# Nanobody changes against an Actinomycetota DUF302 domain protein

A phenylalanine sits in a loop of this target, and much of the starting nanobody was gathered around it. The target was a DUF302 domain-containing protein from Actinomycetota, and the sequence used may be only one domain of it. Everything here, structures and outcomes alike, was computed rather than measured, so experiments might show different effects on binding.

Target sequence: MEYSYRRVATNGFERIREAIEREVPLHGFAVAGVHDLQATLAAKGFPIQPLCIYELVLDSELSGQDGIALLTPCRLHVYVEEGEVWVGAIRPTLMALMFPEARIEVLASKVEERVVGLVDSAVA

Starting nanobody: QVQLQESGGGLVQAGGSLRLSCAASGRTFSLDFLGWFRQAPGKEREFVAAINVVIGTTNYADSVKGRFTISRDNAKNTVYLQMNSLKPEDTAVYYCAAVELVSSGDVEMYWGQGTQVTVSS

Residues are numbered sequentially along each chain, not by an antibody numbering scheme. The loop phenylalanine is the target's F46. In the starting model it met the binder's F33, F37, F47, A50, V99 and M109. To one side, the binder's D32 formed a salt bridge with the target's R75, while V54 and I55 lay over strand residues including the target's H77. On the other side, the binder's V107 reached the target helix carrying T40, L41 and K44. Each mutant below was compared with the best design so far.

## 1. V107I

What V107I did, basically, was leave predicted binding about as it was. Residue 107 is in the binder's CDR3, where valine rested against the target's T40, L41 and K44. Isoleucine kept L41 and K44 but let go of T40. Nearby, the binder's N59 swapped a side-chain hydrogen bond to the backbone of the target's P47 for contact with I48, and M109 lost F46. Both side chains are greasy and similar in size, which may be why the change mattered so little. The best design so far kept V107.

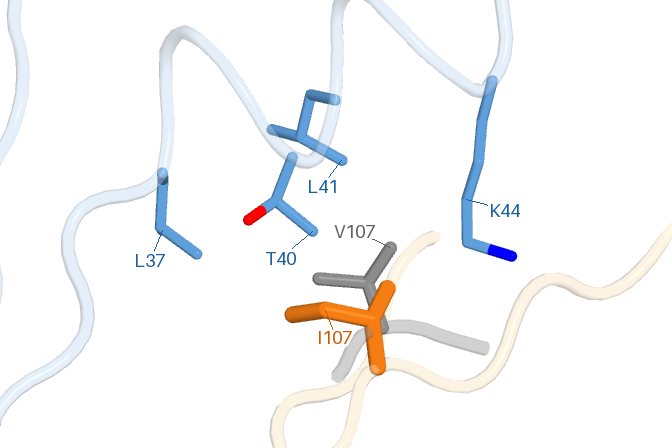
Close-up of V107I, with the old side chain in gray, the new one in orange and the target's L37, T40, L41 and K44 in blue. Throughout, dashed lines are the polar contacts of just the one model drawn; the text counts only contacts that most of the models share.

## 2. I55W

Given I55W, the model expected binding to be greatly improved. In CDR2, the binder's I55 had touched only the target's H77 and Y79. W55 kept both and spread over S4, R6, G88 and A89 as well, adding a hydrogen bond to H77. Elsewhere, the backbone of the binder's L101 gained a hydrogen bond to the target's R75. Tryptophan is large, flat and aromatic, so it probably suited this broad strand surface better than the smaller isoleucine. W55 was carried forward into the best design so far.

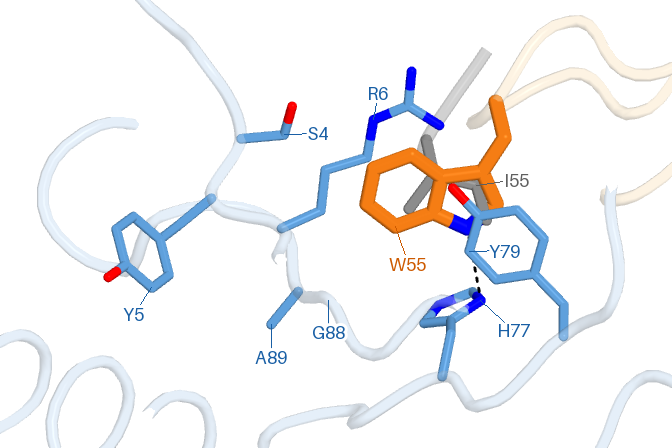
Close-up of I55W beside the target's S4, Y5, R6, H77, Y79, G88 and A89.

## 3. T57R

The T57R change was predicted to hurt binding. The binder's T57, also in CDR2, lay against the target's E81, and R57 stayed against that same residue. Arginine and glutamate carry opposite charges, yet the model showed contact between them without a salt bridge. Meanwhile the binder's N59 lost its side-chain hydrogen bond to the backbone of the target's P47. That loss may have contributed, since the long arginine brought no new partner to offset it. T57 stayed in the best design so far.

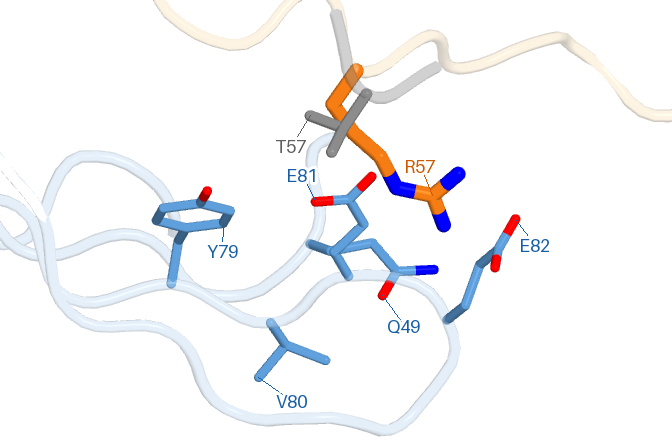
Close-up of T57R near the target's Q49, Y79, V80, E81 and E82.

## 4. F33M

Consider F33M, which was predicted to worsen binding by a large margin. The binder's F33, in CDR1, touched the target's L41, F46, I48 and L51. M33 held on to F46 and I48 only. The binder's L101 also lost its contact with the target's R75, including the backbone hydrogen bond. Methionine is greasy but not aromatic, and the smaller contact area may have played a part, though the contacts alone don't settle how much. F33 was retained.

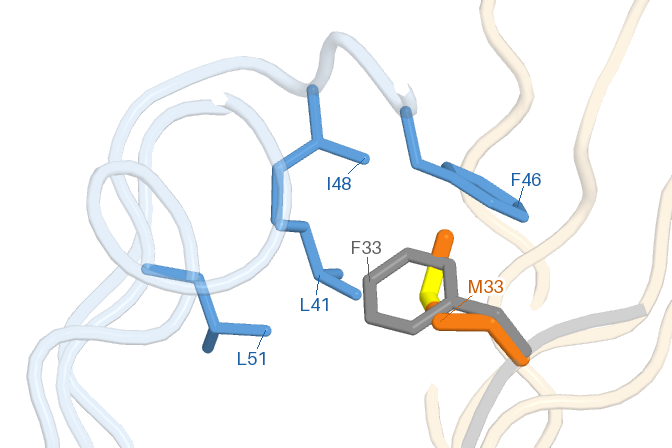
Close-up of F33M with the target's L41, F46, I48 and L51.

## 5. V99I

The V99I mutant was scored against the best design so far, and its predicted binding was judged worse. The binder's V99, in CDR3, nestled against the target's L41 and F46, and I99 met the same two residues. The visible differences were at the binder's N59, whose side-chain hydrogen bond moved from the backbone of the target's P47 to that of Q49, while it also gained contact with I48. Isoleucine is slightly larger than valine, so there may have been little spare room at this spot. V99 was kept.

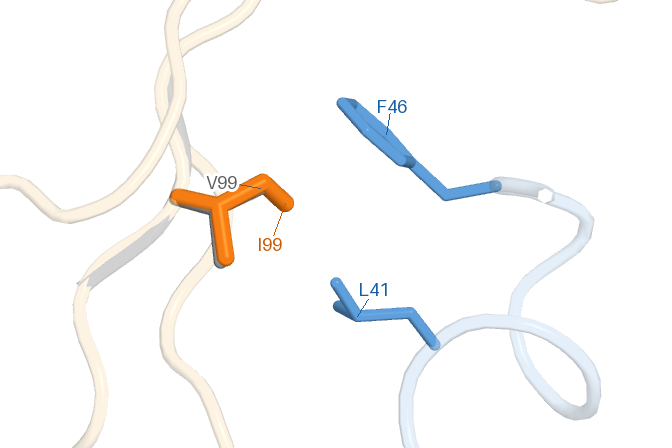
Close-up of V99I against the target's L41 and F46.

## 6. V107Y

Entry for V107Y: relative to the best design so far, predicted binding deteriorated sharply. Y107 still reached the target's T40, L41 and K44, just as V107 had. The backbone of the binder's G105 even gained a hydrogen bond to the target's H35. Against that, the binder's V99 lost its contact with L41. Tyrosine is far bulkier than valine or isoleucine, and its ring may have disturbed the neighboring greasy packing. The best design so far again kept V107.

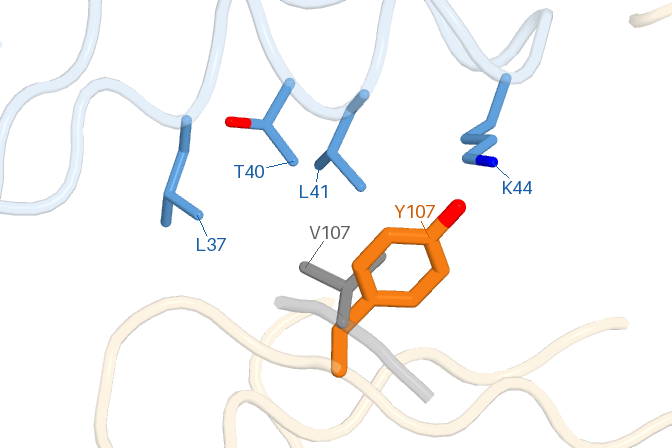
Close-up of V107Y near the target's L37, T40, L41 and K44.

## 7. S103Q

What S103Q did, basically, was improve predicted binding. Residue 103 is in the binder's CDR3, and neither the old serine nor the new glutamine held a lasting contact with the target. Glutamine is longer and still polar and uncharged, but nothing in the contacts explains the gain. Q103 nevertheless joined W55 in the best design so far.

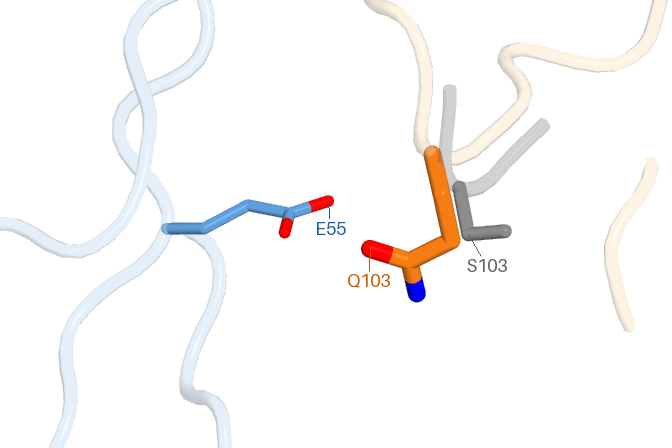
Close-up of S103Q, with the target's E55 drawn.

## 8. V54F + V102H

Given V54F + V102H, the model expected binding to be much diminished. In CDR2, the binder's V54 had rested on the target's H77 and I90. F54 kept I90, lost H77 and picked up S4 and A89. In CDR3, V102 had no lasting contact, and H102 only grazed the target's H35. The framework residue F47 also lost its hold on the target's F46. Two larger aromatic side chains may have been hard to fit, but the pair was not separated, so neither change can be blamed alone. Both valines stayed.

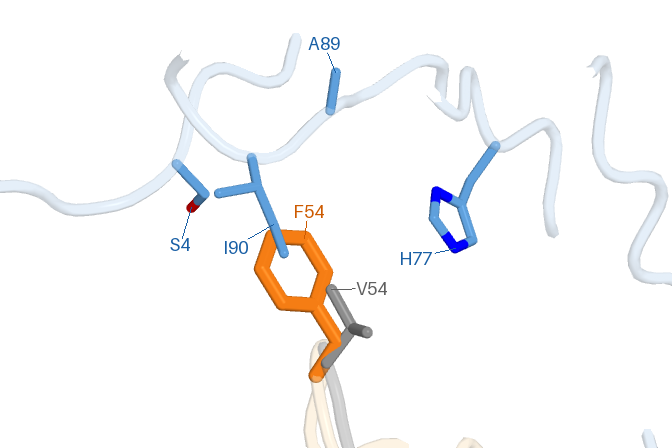
Close-up of V54F beside the target's S4, H77, A89 and I90.

## 9. V99L

The V99L change was predicted to hurt binding badly. L99 touched the target's L41 and F46, exactly as V99 did, so the list of contacts does not account for the drop. Leucine and isoleucine contain the same atoms but branch at different points, and both did worse than valine here. That suggests a tight spot where shape as well as size mattered. V99 remained in the best design so far.

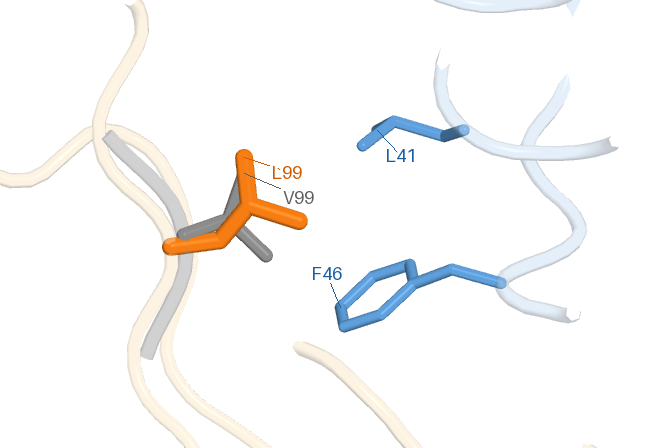
Close-up of V99L against the target's L41 and F46.

## 10. L34F

Consider L34F, which was predicted to worsen binding. The binder's L34, in CDR1, made no lasting contact with the target, and F34 did little more than brush the target's F46. At the same time, the binder's F47 lost its contact with that same F46. The bulkier aromatic ring may have disturbed its surroundings without earning a firm contact of its own. L34 was retained.

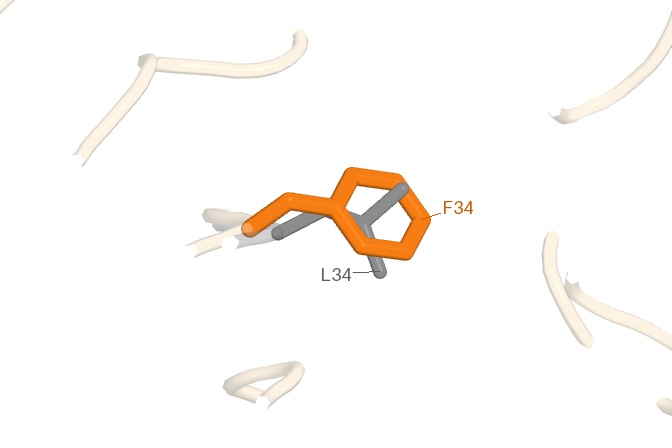
Close-up of L34F, where no target residue is close enough to be drawn.

## 11. N59I + V99M

The N59I + V99M mutant was scored against the best design so far, and its predicted binding was judged far worse. In CDR2, the binder's N59 sat loosely beside the target's P47, I48 and Q49, whereas I59 settled on I48 alone. In CDR3, M99 kept V99's contacts with L41 and F46. Isoleucine gave up the polar group that asparagine could offer this loop, and methionine is longer than valine. Either could have cost something, but the pair does not show which did. N59 and V99 both stayed.

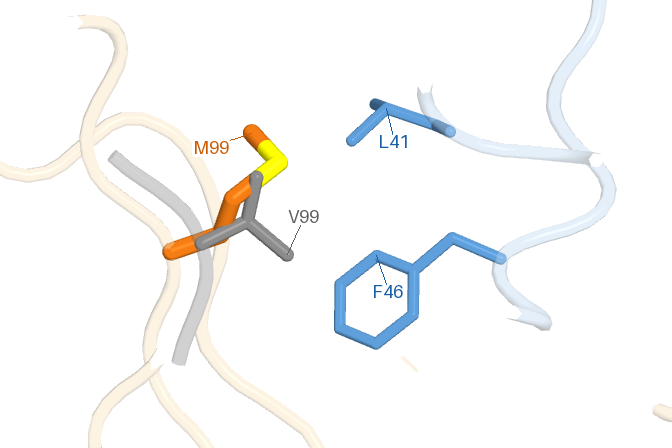
Close-up of V99M with the target's L41 and F46.

## 12. N59Q + G105I

Entry for N59Q + G105I: relative to the best design so far, predicted binding deteriorated greatly. Q59 lay on the target's I48, in place of N59's loose contacts with P47, I48 and Q49. In CDR3, the binder's G105 had skimmed the target's H35 and T40, and I105 kept only a light touch on H35. Glutamine preserved the polar character but was longer, while isoleucine put a bulky side chain where glycine had none. The added size may have been unwelcome, though the two effects could not be separated. N59 and G105 were kept.

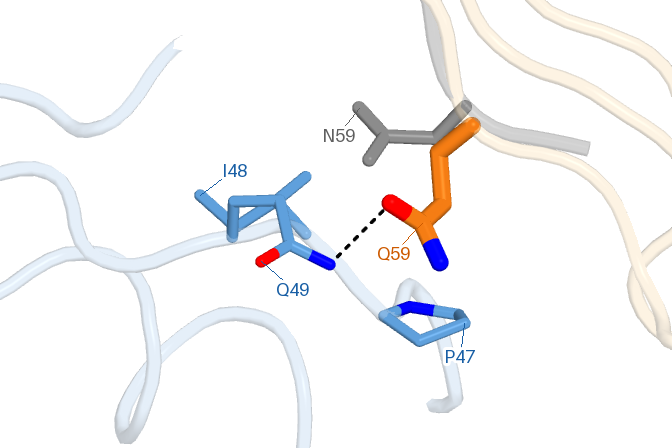
Close-up of N59Q near the target's P47, I48 and Q49.

## 13. L101S

What L101S did, basically, was reduce predicted binding by a large margin. The binder's L101, in CDR3, covered the target's H35, L37, I53 and R75. S101 kept H35 and formed a hydrogen bond to R75, but its contacts with L37 and I53 were gone. The binder's D32 moved onto L37, while M109 lost K44. Serine is small and polar, so the new hydrogen bond probably did not make up for the lost greasy contact. L101 stayed in the best design so far.

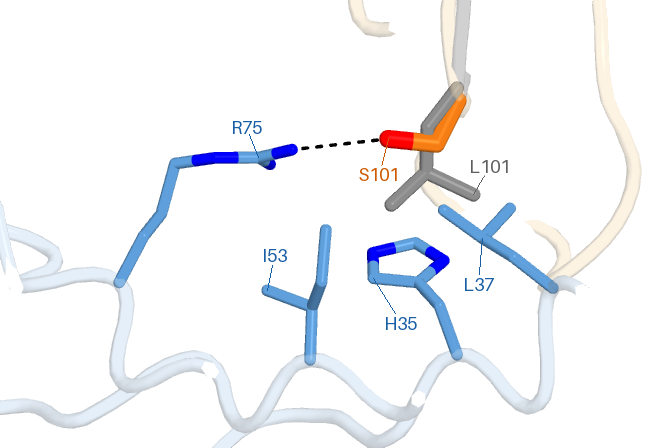
Close-up of L101S with the target's H35, L37, I53 and R75.

## 14. W55I + L101Y

Given W55I + L101Y, the model expected binding to be greatly diminished. W55 had covered the target's S4, R6, H77, Y79, G88 and A89, with a hydrogen bond to H77, and L101 had covered H35, L37, I53 and R75. The model did not place the mutant reliably enough for its new contacts to be read. Losing the broad tryptophan may have hurt, but this pair could not show how the cost was shared. W55 and L101 were both retained.

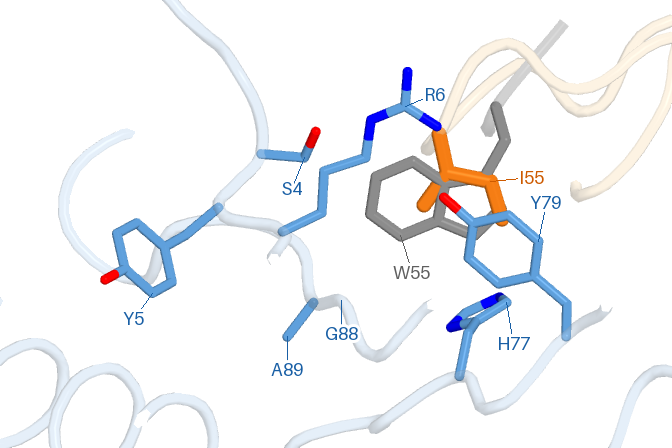
Close-up of W55I beside the target's S4, Y5, R6, H77, Y79, G88 and A89.

## 15. L101Y

The L101Y change was predicted to hurt binding badly, even with W55 in place. Y101 hydrogen-bonded to the target's H35 and touched H35, L37, R75 and the target's own E55, but lost I53. The binder's F47 also lost the target's F46. Tyrosine is larger and more polar than leucine, and its new contacts evidently did not compensate in the model, perhaps because the bulk upset nearby packing. The best design so far still carried L101.

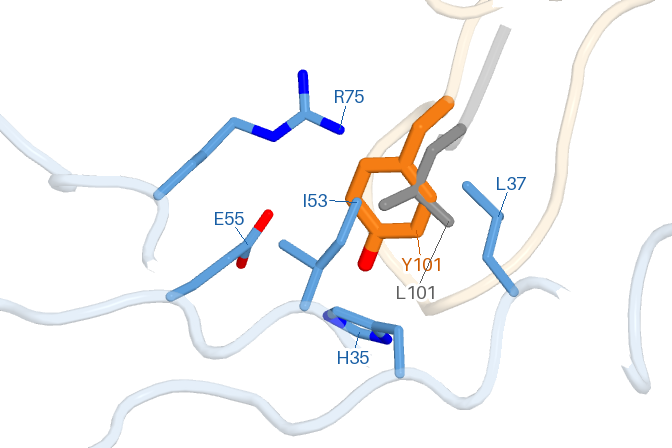
Close-up of L101Y near the target's H35, L37, I53, E55 and R75.

## 16. W55M + T57L

Consider W55M + T57L, which was predicted to worsen binding by a wide margin. M55 touched all six target residues that W55 had, but the hydrogen bond to H77 was gone. L57 stayed on the target's E81 and added Y79. Methionine lacks tryptophan's aromatic surface, and leucine lacks threonine's hydroxyl beside a charged glutamate. Either loss might have mattered, and the pair leaves their shares open. W55 and T57 remained.

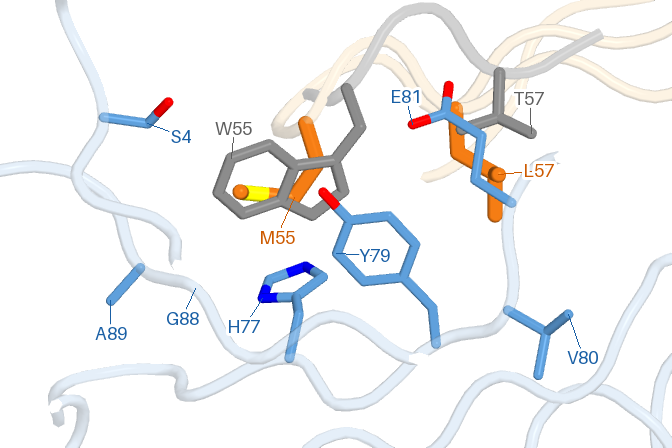
Close-up of W55M + T57L with the target's S4, H77, Y79, V80, E81, G88 and A89.

## 17. F33E + L101S

The F33E + L101S mutant was scored against the best design so far, and its predicted binding was judged better. E33 kept the target's F46 and I48 but lost L41 and L51. S101 kept only H35. The binder's D32 gained L37, and T57 gained Q49. L101S alone had been predicted to do great harm, so F33E appeared to help when S101 was present. Its effect beside L101 was not tested. Glutamate is charged where phenylalanine was greasy, and the contacts do not show why it fared well. E33 and S101 both entered the best design so far.

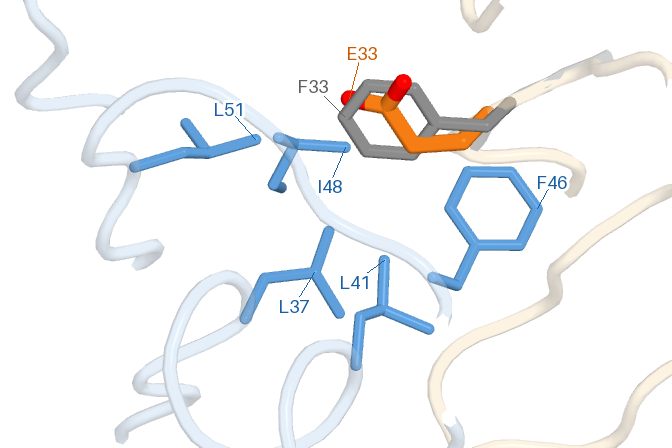
Close-up of F33E beside the target's L37, L41, F46, I48 and L51.

## 18. N59S + G105A

Entry for N59S + G105A: relative to the best design so far, predicted binding persisted about unchanged. N59 had by then hydrogen-bonded through its side chain to the backbone of the target's P47 and to Q49, and also touched I48. S59 made only loose contact with those three. A105 grazed the target's V34, H35 and T40, adding V34 to G105's light contacts. Both new side chains are small, which may have kept the disturbance low, though opposing effects could also have canceled. N59 and G105 stayed.

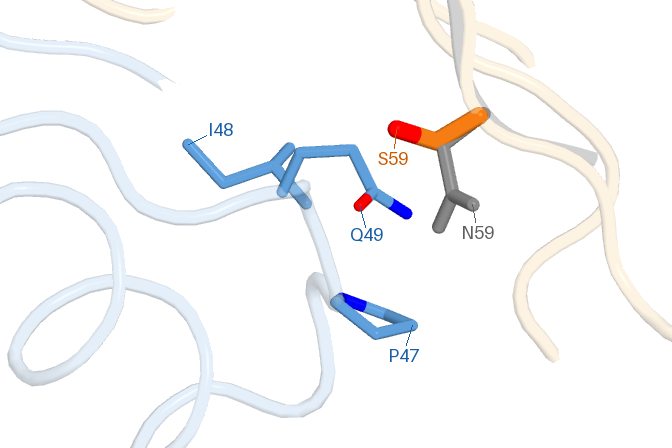
Close-up of N59S near the target's P47, I48 and Q49.

## The overall best design

The overall best was the F33E + L101S mutant, which also carried I55W and S103Q. It was predicted to bind far better than the starting nanobody, and its interface was modeled with confidence.

Final nanobody: QVQLQESGGGLVQAGGSLRLSCAASGRTFSLDELGWFRQAPGKEREFVAAINVVWGTTNYADSVKGRFTISRDNAKNTVYLQMNSLKPEDTAVYYCAAVESVQSGDVEMYWGQGTQVTVSS

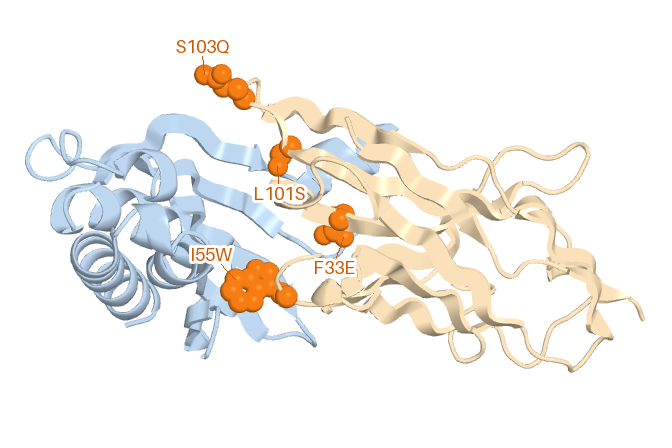
The whole final complex, with the target in pale blue, the binder in pale orange and the side chains that differ from the start as orange spheres.

## What this target wants from a binder

The predictions favored a broad aromatic side chain at binder position 55, where W55 lay across the target's strands and bonded to H77. Around the target's F46, they favored a compact, greasy V99: isoleucine and leucine both lost ground, and methionine fell within a pair. Position 107 accepted valine or isoleucine against the target's helix, but not tyrosine.

Positions 33 and 101 are best considered together. Serine at 101 was predicted to be costly beside F33 but favorable beside E33, while tyrosine at 101 and methionine at 33 both did badly in the backgrounds tried. The salt bridge between the binder's D32 and the target's R75 was present at the start and the end, and D32 itself was never changed.

At position 59, asparagine was the safe choice. Serine was tolerated alongside G105A, while the pairs containing isoleucine or glutamine did poorly. T57 also looked worth keeping: arginine was worse despite the target's nearby E81, so opposite charge alone was no guarantee. Extra bulk was a recurring risk, as L34F showed, and perhaps V54F + V102H too. Q103 was favored, but without a contact to explain it, that gain is a weak basis for a general rule.